The starting design is a 92-residue helical minibinder that lays its third helix across the regulatory protein RecX from Gammaproteobacteria, with its second helix reaching in alongside. All structures here are computed, as is every verdict on whether an edit helps, harms or maintains binding; nothing is measured.

Target sequence: MHTPQLTTYEHALLLLNQREHACAEIAVKLKQKGHSEEDIDNTIRQLKELNYLNDERFAEIYVRSKANRSLGPTRIKQELLQKGLSSDIAKNAIEEAEFDWYELAKDAKIRKFGEESTQDYKEKSKQMRHLQYRGFDYEQIQYALSQSDRES

Starting binder: DDDANIFAVIIRDDDKDELRAMWERSKRRFERYLRALARVLKRGDFDDDDKDKDDDDDEDDEWKEIVELIKKIALAIEIMRILRRLLDAIDQ

Here is the predicted structure of the unmutated complex.
């Protein structure tokens, strides 16, 4: 009985069958399995030509998926960097997604804590820490915690 | 030119159910893409007798859609071939 072998290209295709990948993410996984850098580079080039890999497309899909789950742009960027995307691609994907991150932070606050603002310092601090953990920045959090401007 | 990539990934025997599930997902994806291709080709047939004369850009977009569907179908076929080979090696 002999063990089946996967070429570098075949291994990459099985990874892509599971989900979209960033190019660097594929490269790291293939290197961990002992594929040579030359074979990995050739494989990534081929997959880019077929449009099976595209870092800008991956980042765009990722940003939309995570923003729809109420994650803020700071956390989304950190997650994209952890997947091996460059800082420039991550920044561009977040900017081009055209989400209103201030309104998204307010939506996240309302869903978790309700629509009314609080004047209690301890409760405000709790709400700020939650929104910071979700990946919103200070200005987005301040907007989210401000009073609704239906009246104001 | 060297078809023996020396670093192969070995799929363990207890992954057989997962390999079958991956194959079934790839088969459903292949069938979905094939139906989508048929729909695009059929749409072109319906436009030949009653013209919308401003559809020139739609023809280029339709061709691009056909090319992308063919690429997705080819990928699904490649995945199914790989999974079939792995499943056969585990069974026998």
């Amino acid at each position: 009985m002999h063990t089946p072998q996967l070429t570098t290209y075949e291994h990459a295709l099985l990874l892509l069958n599971q989900r979209e990948h960033a190019c660097a993410e594929i490269a790291v996984k293939l290197k961990q399995k002992g594929h040579s850098e030359e074979d990995i580079d050739n494989t990534i080039r081929q997959l880019k030509e077929l449009n099976y890999l595209n870092d800008e497309r991956f980042a765009e899909i990722y940003v939309r998926s995570k923003a729809n789950r109420s994650l803020g742009p700071t956390r989304i960027k950190q997650e994209l960097l952890q997947k091996g995307l460059s800082s420039d691609i991550a920044k561009n994907a977040i900017e081009e997604a055209e989400f209103d991150w201030y309104e998204l932070a307010k939506d996240a606050k309302i869903r978790k804590f309700g629509e009314e603002s609080t004047q209690d310092y301890k409760e405000k601090s709790k709400q700020m820490r939650h929104l910071q953990y979700r990946g919103f920045d200070y200005e987005q959090i301040q907007y989210a915690l401000s009073q609704s401007d239906r009246e104001s | 030119d060297d078809d023996a990539n020396i670093f192969a990934v070995i799929i363990r025997d207890d992954d057989k159910d997962e390999l079958r599930a991956m194959w079934e997902r790839s088969k459903r994806r292949f069938e979905r893409y094939l139906r989508a291709l048929a729909r695009v080709l059929k749409r072109g047939d319906f436009d030949d007798d009653d013209k919308d004369k401003d559809d020139d850009d739609d023809e280029d977009d339709e061709w691009k859609e056909i090319v992308e569907l063919i690429k997705k179908i080819a990928l699904a076929i490649e995945i199914m071939r790989i999974l079939r080979r792995l499943l056969d090696a585990i069974d026998q």

On binder helix 3, L75, E78, I79, I82 and L83 cover a largely hydrophobic patch around target L13, L14 and Y52. To one side, binder K71 makes a backbone hydrogen bond to target Y52. To the other, binder R85 forms a salt bridge with target E10, while binder L86 and A89 meet target L6 and P4. From helix 2, S26 and R29 hydrogen-bond to target N17.

## Candidate 1: L86W

L86W replaces a helix 3 leucine that rests against target L6. The edit is predicted to impair binding and is dropped. No reliable binding arrangement emerges, so the new contacts are unknown; the large, rigid ring may be hard to accommodate beside the target's N-terminal loop.

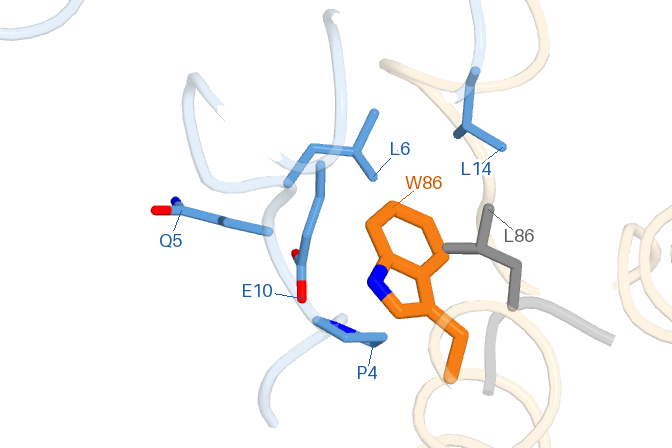
L86W near target P4, L6 and L14, with the old side chain gray, the new one orange and target residues blue. Throughout, dashed lines are the polar contacts of just the one model drawn; the description keeps to bonds found in a majority of the models.

## Candidate 2: F7T and I79V

F7T changes a helix 1 residue that grazes target L6 and K33, and I79V shortens a helix 3 side chain lying against target L13, L14 and N17. The predicted effect is strongly positive, making this the best design so far.

The binder shifts, and T7 hydrogen-bonds to target T8, H35 and D39. Binder V9 and I11 pair backbone to backbone with target L6 and P4. V79 keeps the isoleucine's partners, while binder R29 loses its bond to the target N17 side chain. A small polar residue at position 7 may let this segment approach more closely, but the two edits' contributions cannot be separated.

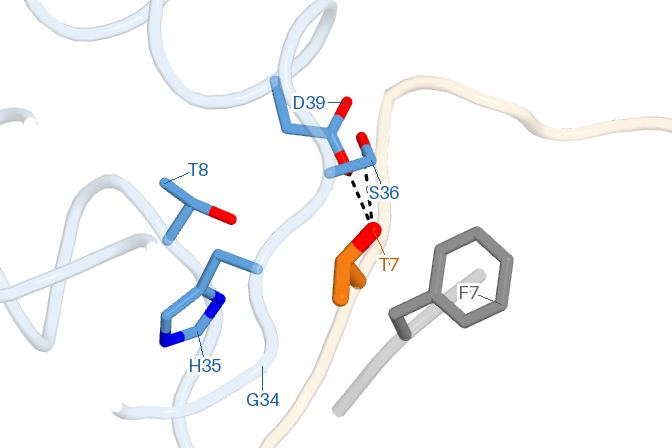
F7T near target T8, H35 and D39, with the old binder overlaid on the new pose.

## Candidate 3: R29L and L75Y

R29L replaces a helix 2 arginine that now hydrogen-bonds to the backbone of target N17 and leans on Q18. L75Y enlarges a helix 3 leucine nestled against target L13, L16 and N17. Together they are predicted to weaken binding greatly, and neither is kept.

L29 has no lasting contact. Y75 hydrogen-bonds to the target backbone at L13, L16 and N17, but the binder moves and some helix 1 contacts disappear. Losing the arginine's bond or crowding the leucine's site could each outweigh the additions.

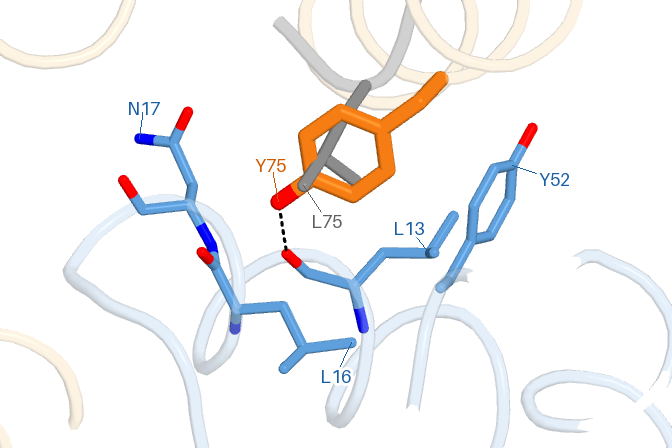
L75Y among target L13, L16, N17 and Y52.

## Candidate 4: S26P and L75A

S26P changes the helix 2 serine bonded to target N17, and L75A trims the leucine against target L13, L16 and N17. The predicted effect is strongly negative, so both are discarded.

In a shifted pose, P26 only skims target N17 and A75 contacts Y52 alone. Proline lacks the hydroxyl and tends to disturb helices, while alanine covers little hydrophobic surface. Either could account for the loss.

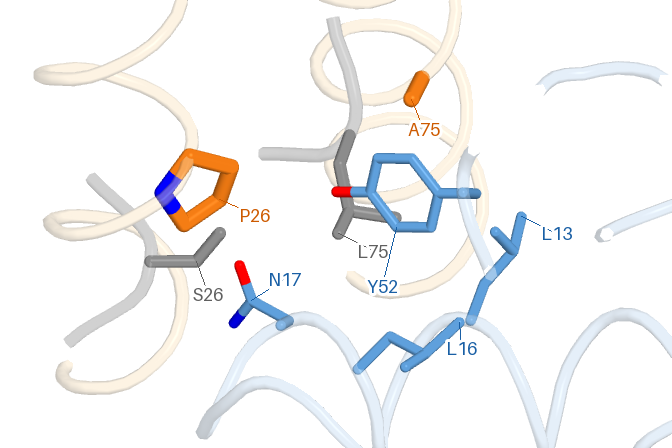
L75A and S26P with target L13, L16, N17 and Y52.

## Candidate 5: N5L and K64E

N5L alters a helix 1 residue with no persistent target contact, and K64E reverses a helix 3 charge paired with target E60. Predicted binding is about the same, and the edits are not adopted. Neither new residue engages the target, which suggests that this peripheral salt bridge contributes little.

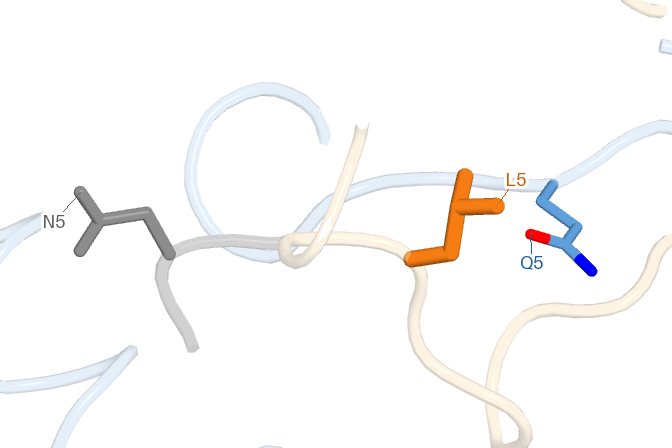
N5L near target Q5, with the old binder overlaid on the new pose.

## Candidate 6: S26T and K71A

S26T adds a methyl group to the serine bonded to target N17. K71A removes a helix 3 lysine that now lies near the similarly charged target R57. The pair is predicted to improve binding and becomes the best design so far.

T26 keeps the hydrogen bond and also presses against target N17, while A71 settles on target N51 and Y52. As the pose adjusts, binder A74 reaches target Y52 and binder E78 bonds to target Y9, though some helix 1 contacts go. Relief of charge repulsion and a closer fit at N17 are both plausible causes.

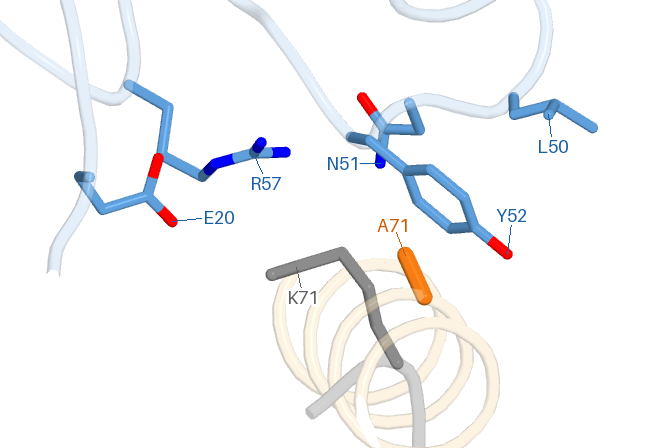
K71A beside target N51, Y52 and R57.

## Candidate 7: N5R and I6L

N5R and I6L both fall in helix 1, where N5 has no regular partner and I6 brushes target L6. The predicted effect is neutral, so neither carries forward. R5 stays free, and the new leucine meets target L14 as the binder shifts and its T7 leaves target Q5. The gain and loss may cancel.

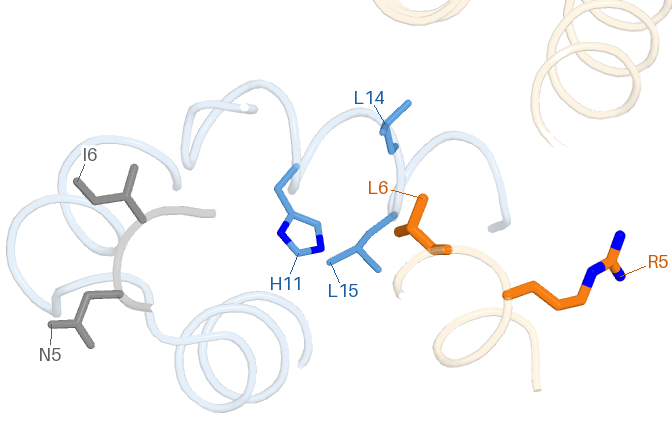
I6L and N5R with target H11, L14 and L15, the old binder overlaid on the new pose.

## Candidate 8: A76R

A76R lengthens a helix 3 residue that makes no sustained contact with the target. This is predicted to strengthen binding, and it becomes the best design so far.

With a shift in pose, R76 hydrogen-bonds to both the backbone and side chain of target N17, while binder T7 leaves target Q5. Because the edit comes alone, it earns the credit. Arginine's reach and hydrogen-bond donors probably engage oxygen atoms that alanine cannot.

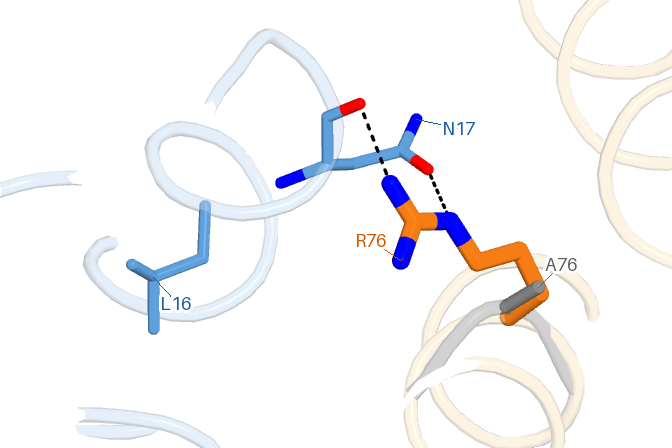
A76R beside target L16 and N17.

## Candidate 9: R12N and D57K

R12N, in a binder loop, and D57K, in helix 3, change residues without stable target contacts. Binding is predicted to hold level, and the edits are left behind. The replacements find no partners either, probably explaining why their charges matter little.

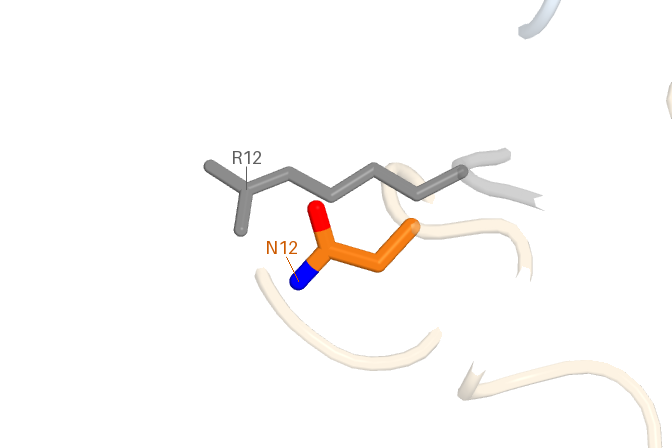
R12N, with no target residue near enough to draw.

## Candidate 10: D3G and I11L

D3G changes an unengaged binder loop residue, and I11L reshapes a helix 1 side chain that lightly touches target T3. Predicted binding scarcely changes, and neither is retained. The pose moves, but neither G3 nor L11 holds on to the target, so the lost touch seems dispensable.

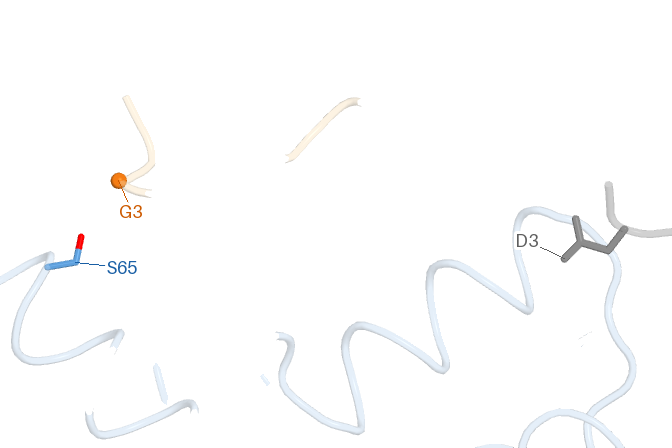
D3G and target S65, with the old binder overlaid on the new pose.

## Candidate 11: D3G and A89E

D3G again replaces the free loop aspartate, now with A89E, at a helix 3 position that grazes target P4. The predicted effect is negligible, and the best design so far stands. In the shifted pose G3 remains free and E89 merely brushes target Q5, probably too lightly to matter.

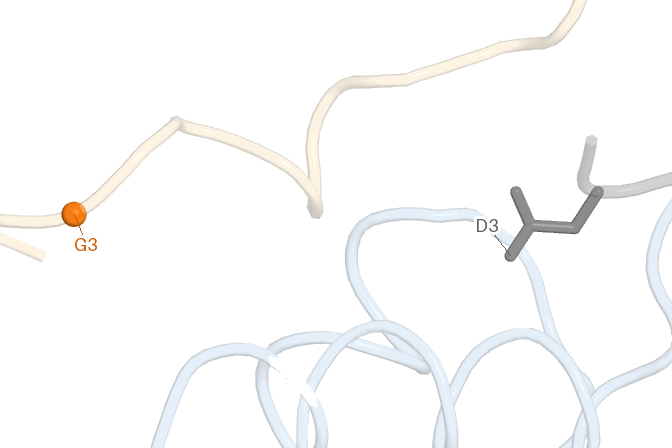
D3G, with the old binder overlaid on the new pose and no target residue close enough to show.

## Candidate 12: A4K and L86M

A4K adds charge at a binder loop position with no lasting contact, and L86M replaces the leucine now resting on target P4. The pair is predicted to preserve binding and is not taken up. K4 finds no partner, and M86 skims target L6. Flexible methionine may fit where tryptophan does not, and the leucine's particular contact appears inessential.

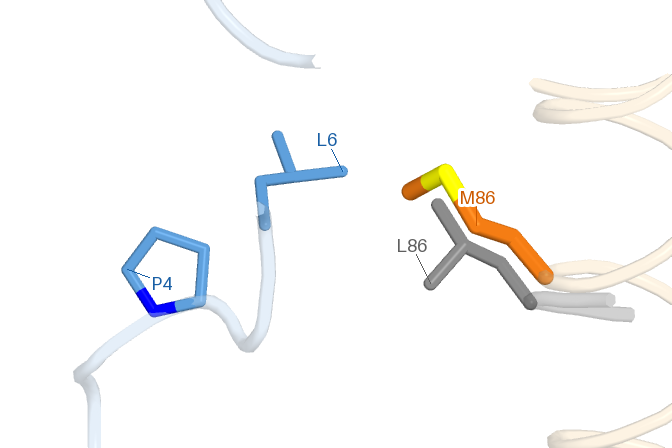
L86M near target P4 and L6.

## Candidate 13: D2E and D3E

D2E and D3E lengthen two acidic residues in the binder's N-terminal loop, neither in steady contact with the target. No appreciable change in binding is predicted, so the aspartates stay. The glutamates carry the same charge and are just as unengaged, which fits that outcome.

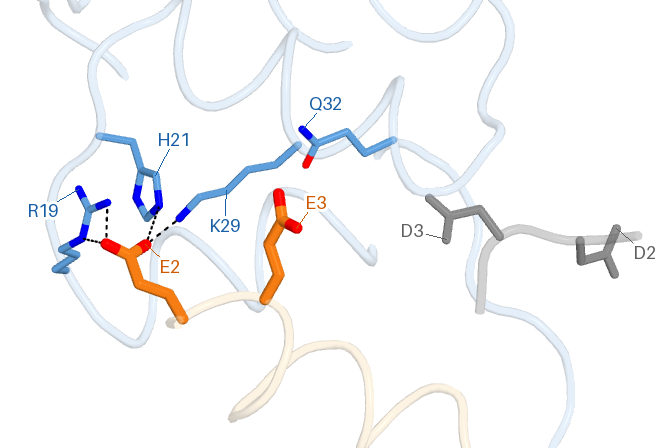
D2E and D3E with target R19, H21, K29 and Q32, the old binder overlaid on the new pose.

## Candidate 14: D45A and A89E

D45A neutralizes a binder loop residue without a target partner, and A89E again replaces the alanine at the edge of target P4. Predicted binding stays much as it is, and both edits are set aside. A45 is free and E89 only glances off P4, suggesting that neither site bears much load.

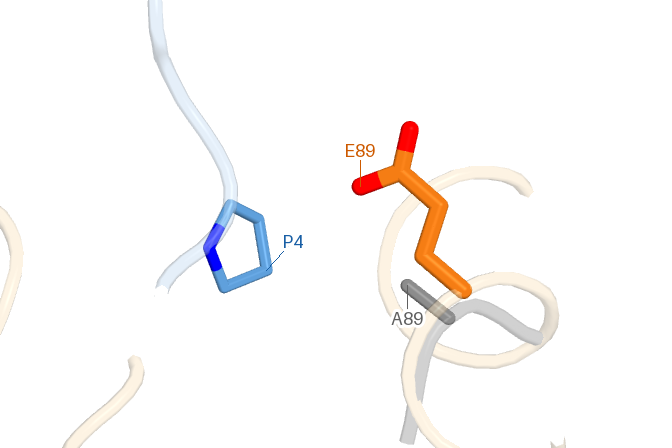
A89E next to target P4.

## Candidate 15: I6M and L75A

I6M changes a helix 1 residue that now lacks a consistent contact, and L75A shortens the leucine covering target L13, L16 and Y52. This candidate is predicted to impair binding and is rejected.

M6 reaches target L14 and Q18, but A75 retains only Y52. Uncovering target L13 and L16 is the likelier cause, in line with candidate 4, although L75A is never tested alone.

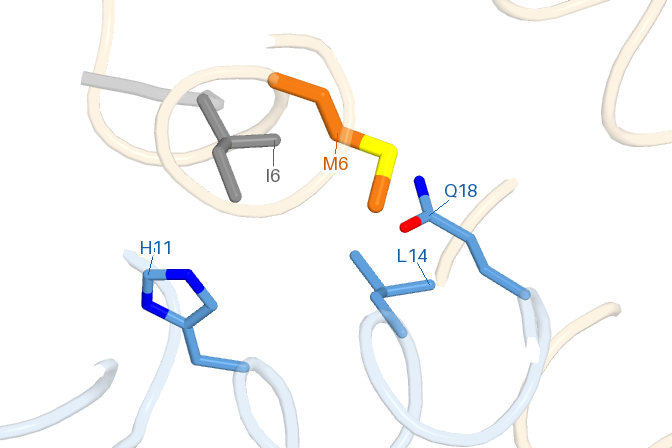
I6M near target H11, L14 and Q18.

## Candidate 16: A89L

A89L enlarges the helix 3 alanine that just reaches target P4. The predicted effect is neutral, and alanine remains. L89 does sit more fully against P4, but a contact this far out on the target's terminal loop may add little.

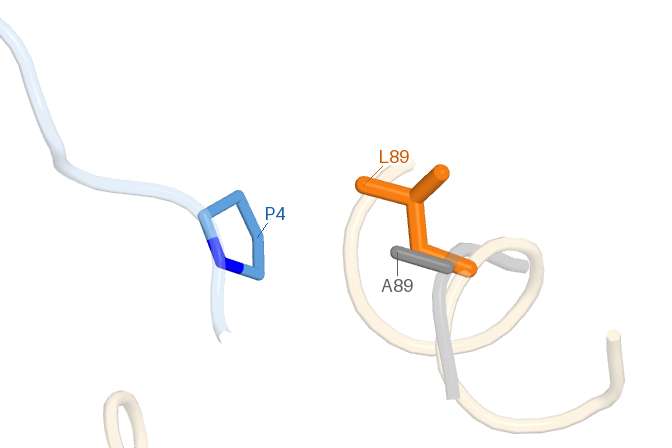
A89L next to target P4.

## The final design

The best design overall is candidate 8, carrying F7T, S26T, K71A, A76R and I79V. It is predicted to bind far better than the start, and its interface is modelled with confidence.

Final binder: DDDANITAVIIRDDDKDELRAMWERTKRRFERYLRALARVLKRGDFDDDDKDKDDDDDEDDEWKEIVELIAKIALRIEVMRILRRLLDAIDQ

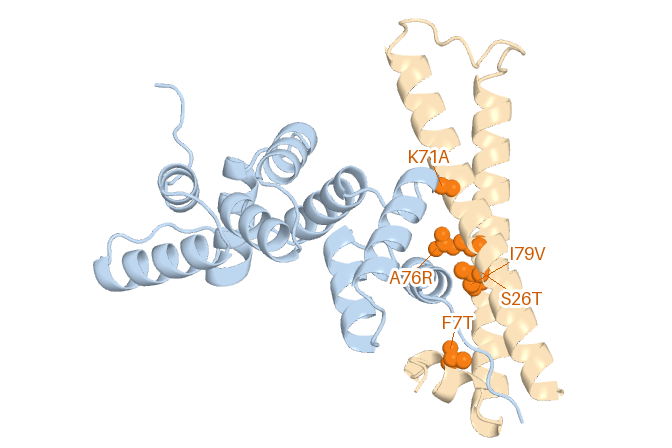
The final complex, with the target pale blue, the binder pale orange and side chains that differ from the start as orange spheres.

## What the predictions favor

The predictions favor a helix that covers target L13, L16 and Y52 with aliphatic side chains, here binder L75, V79 and I82. Small alanines at binder positions 71 and 74 fit against target Y52, and the first avoids a positive charge near target R57. Around this core, binder E78 hydrogen-bonds to target Y9 and Y52, and binder R85 pairs with target E10, though neither is tested by an edit.

Target N17 is the polar focus, engaged by binder T26, R29 and R76. A long hydrogen-bond donor at position 76 has the clearest support, since the other gains come from paired edits. T7 and V79 arrive together with the large gain, yet helix 1 is not among the final interface's main contacts.

Edits to the binder's loops or position 89 offer little predicted benefit. The predictions argue against tryptophan at binder position 86 and, less directly, against proline at 26, giving up the arginine at 29, or trading the leucine at 75 for something as small as alanine or as bulky as tyrosine.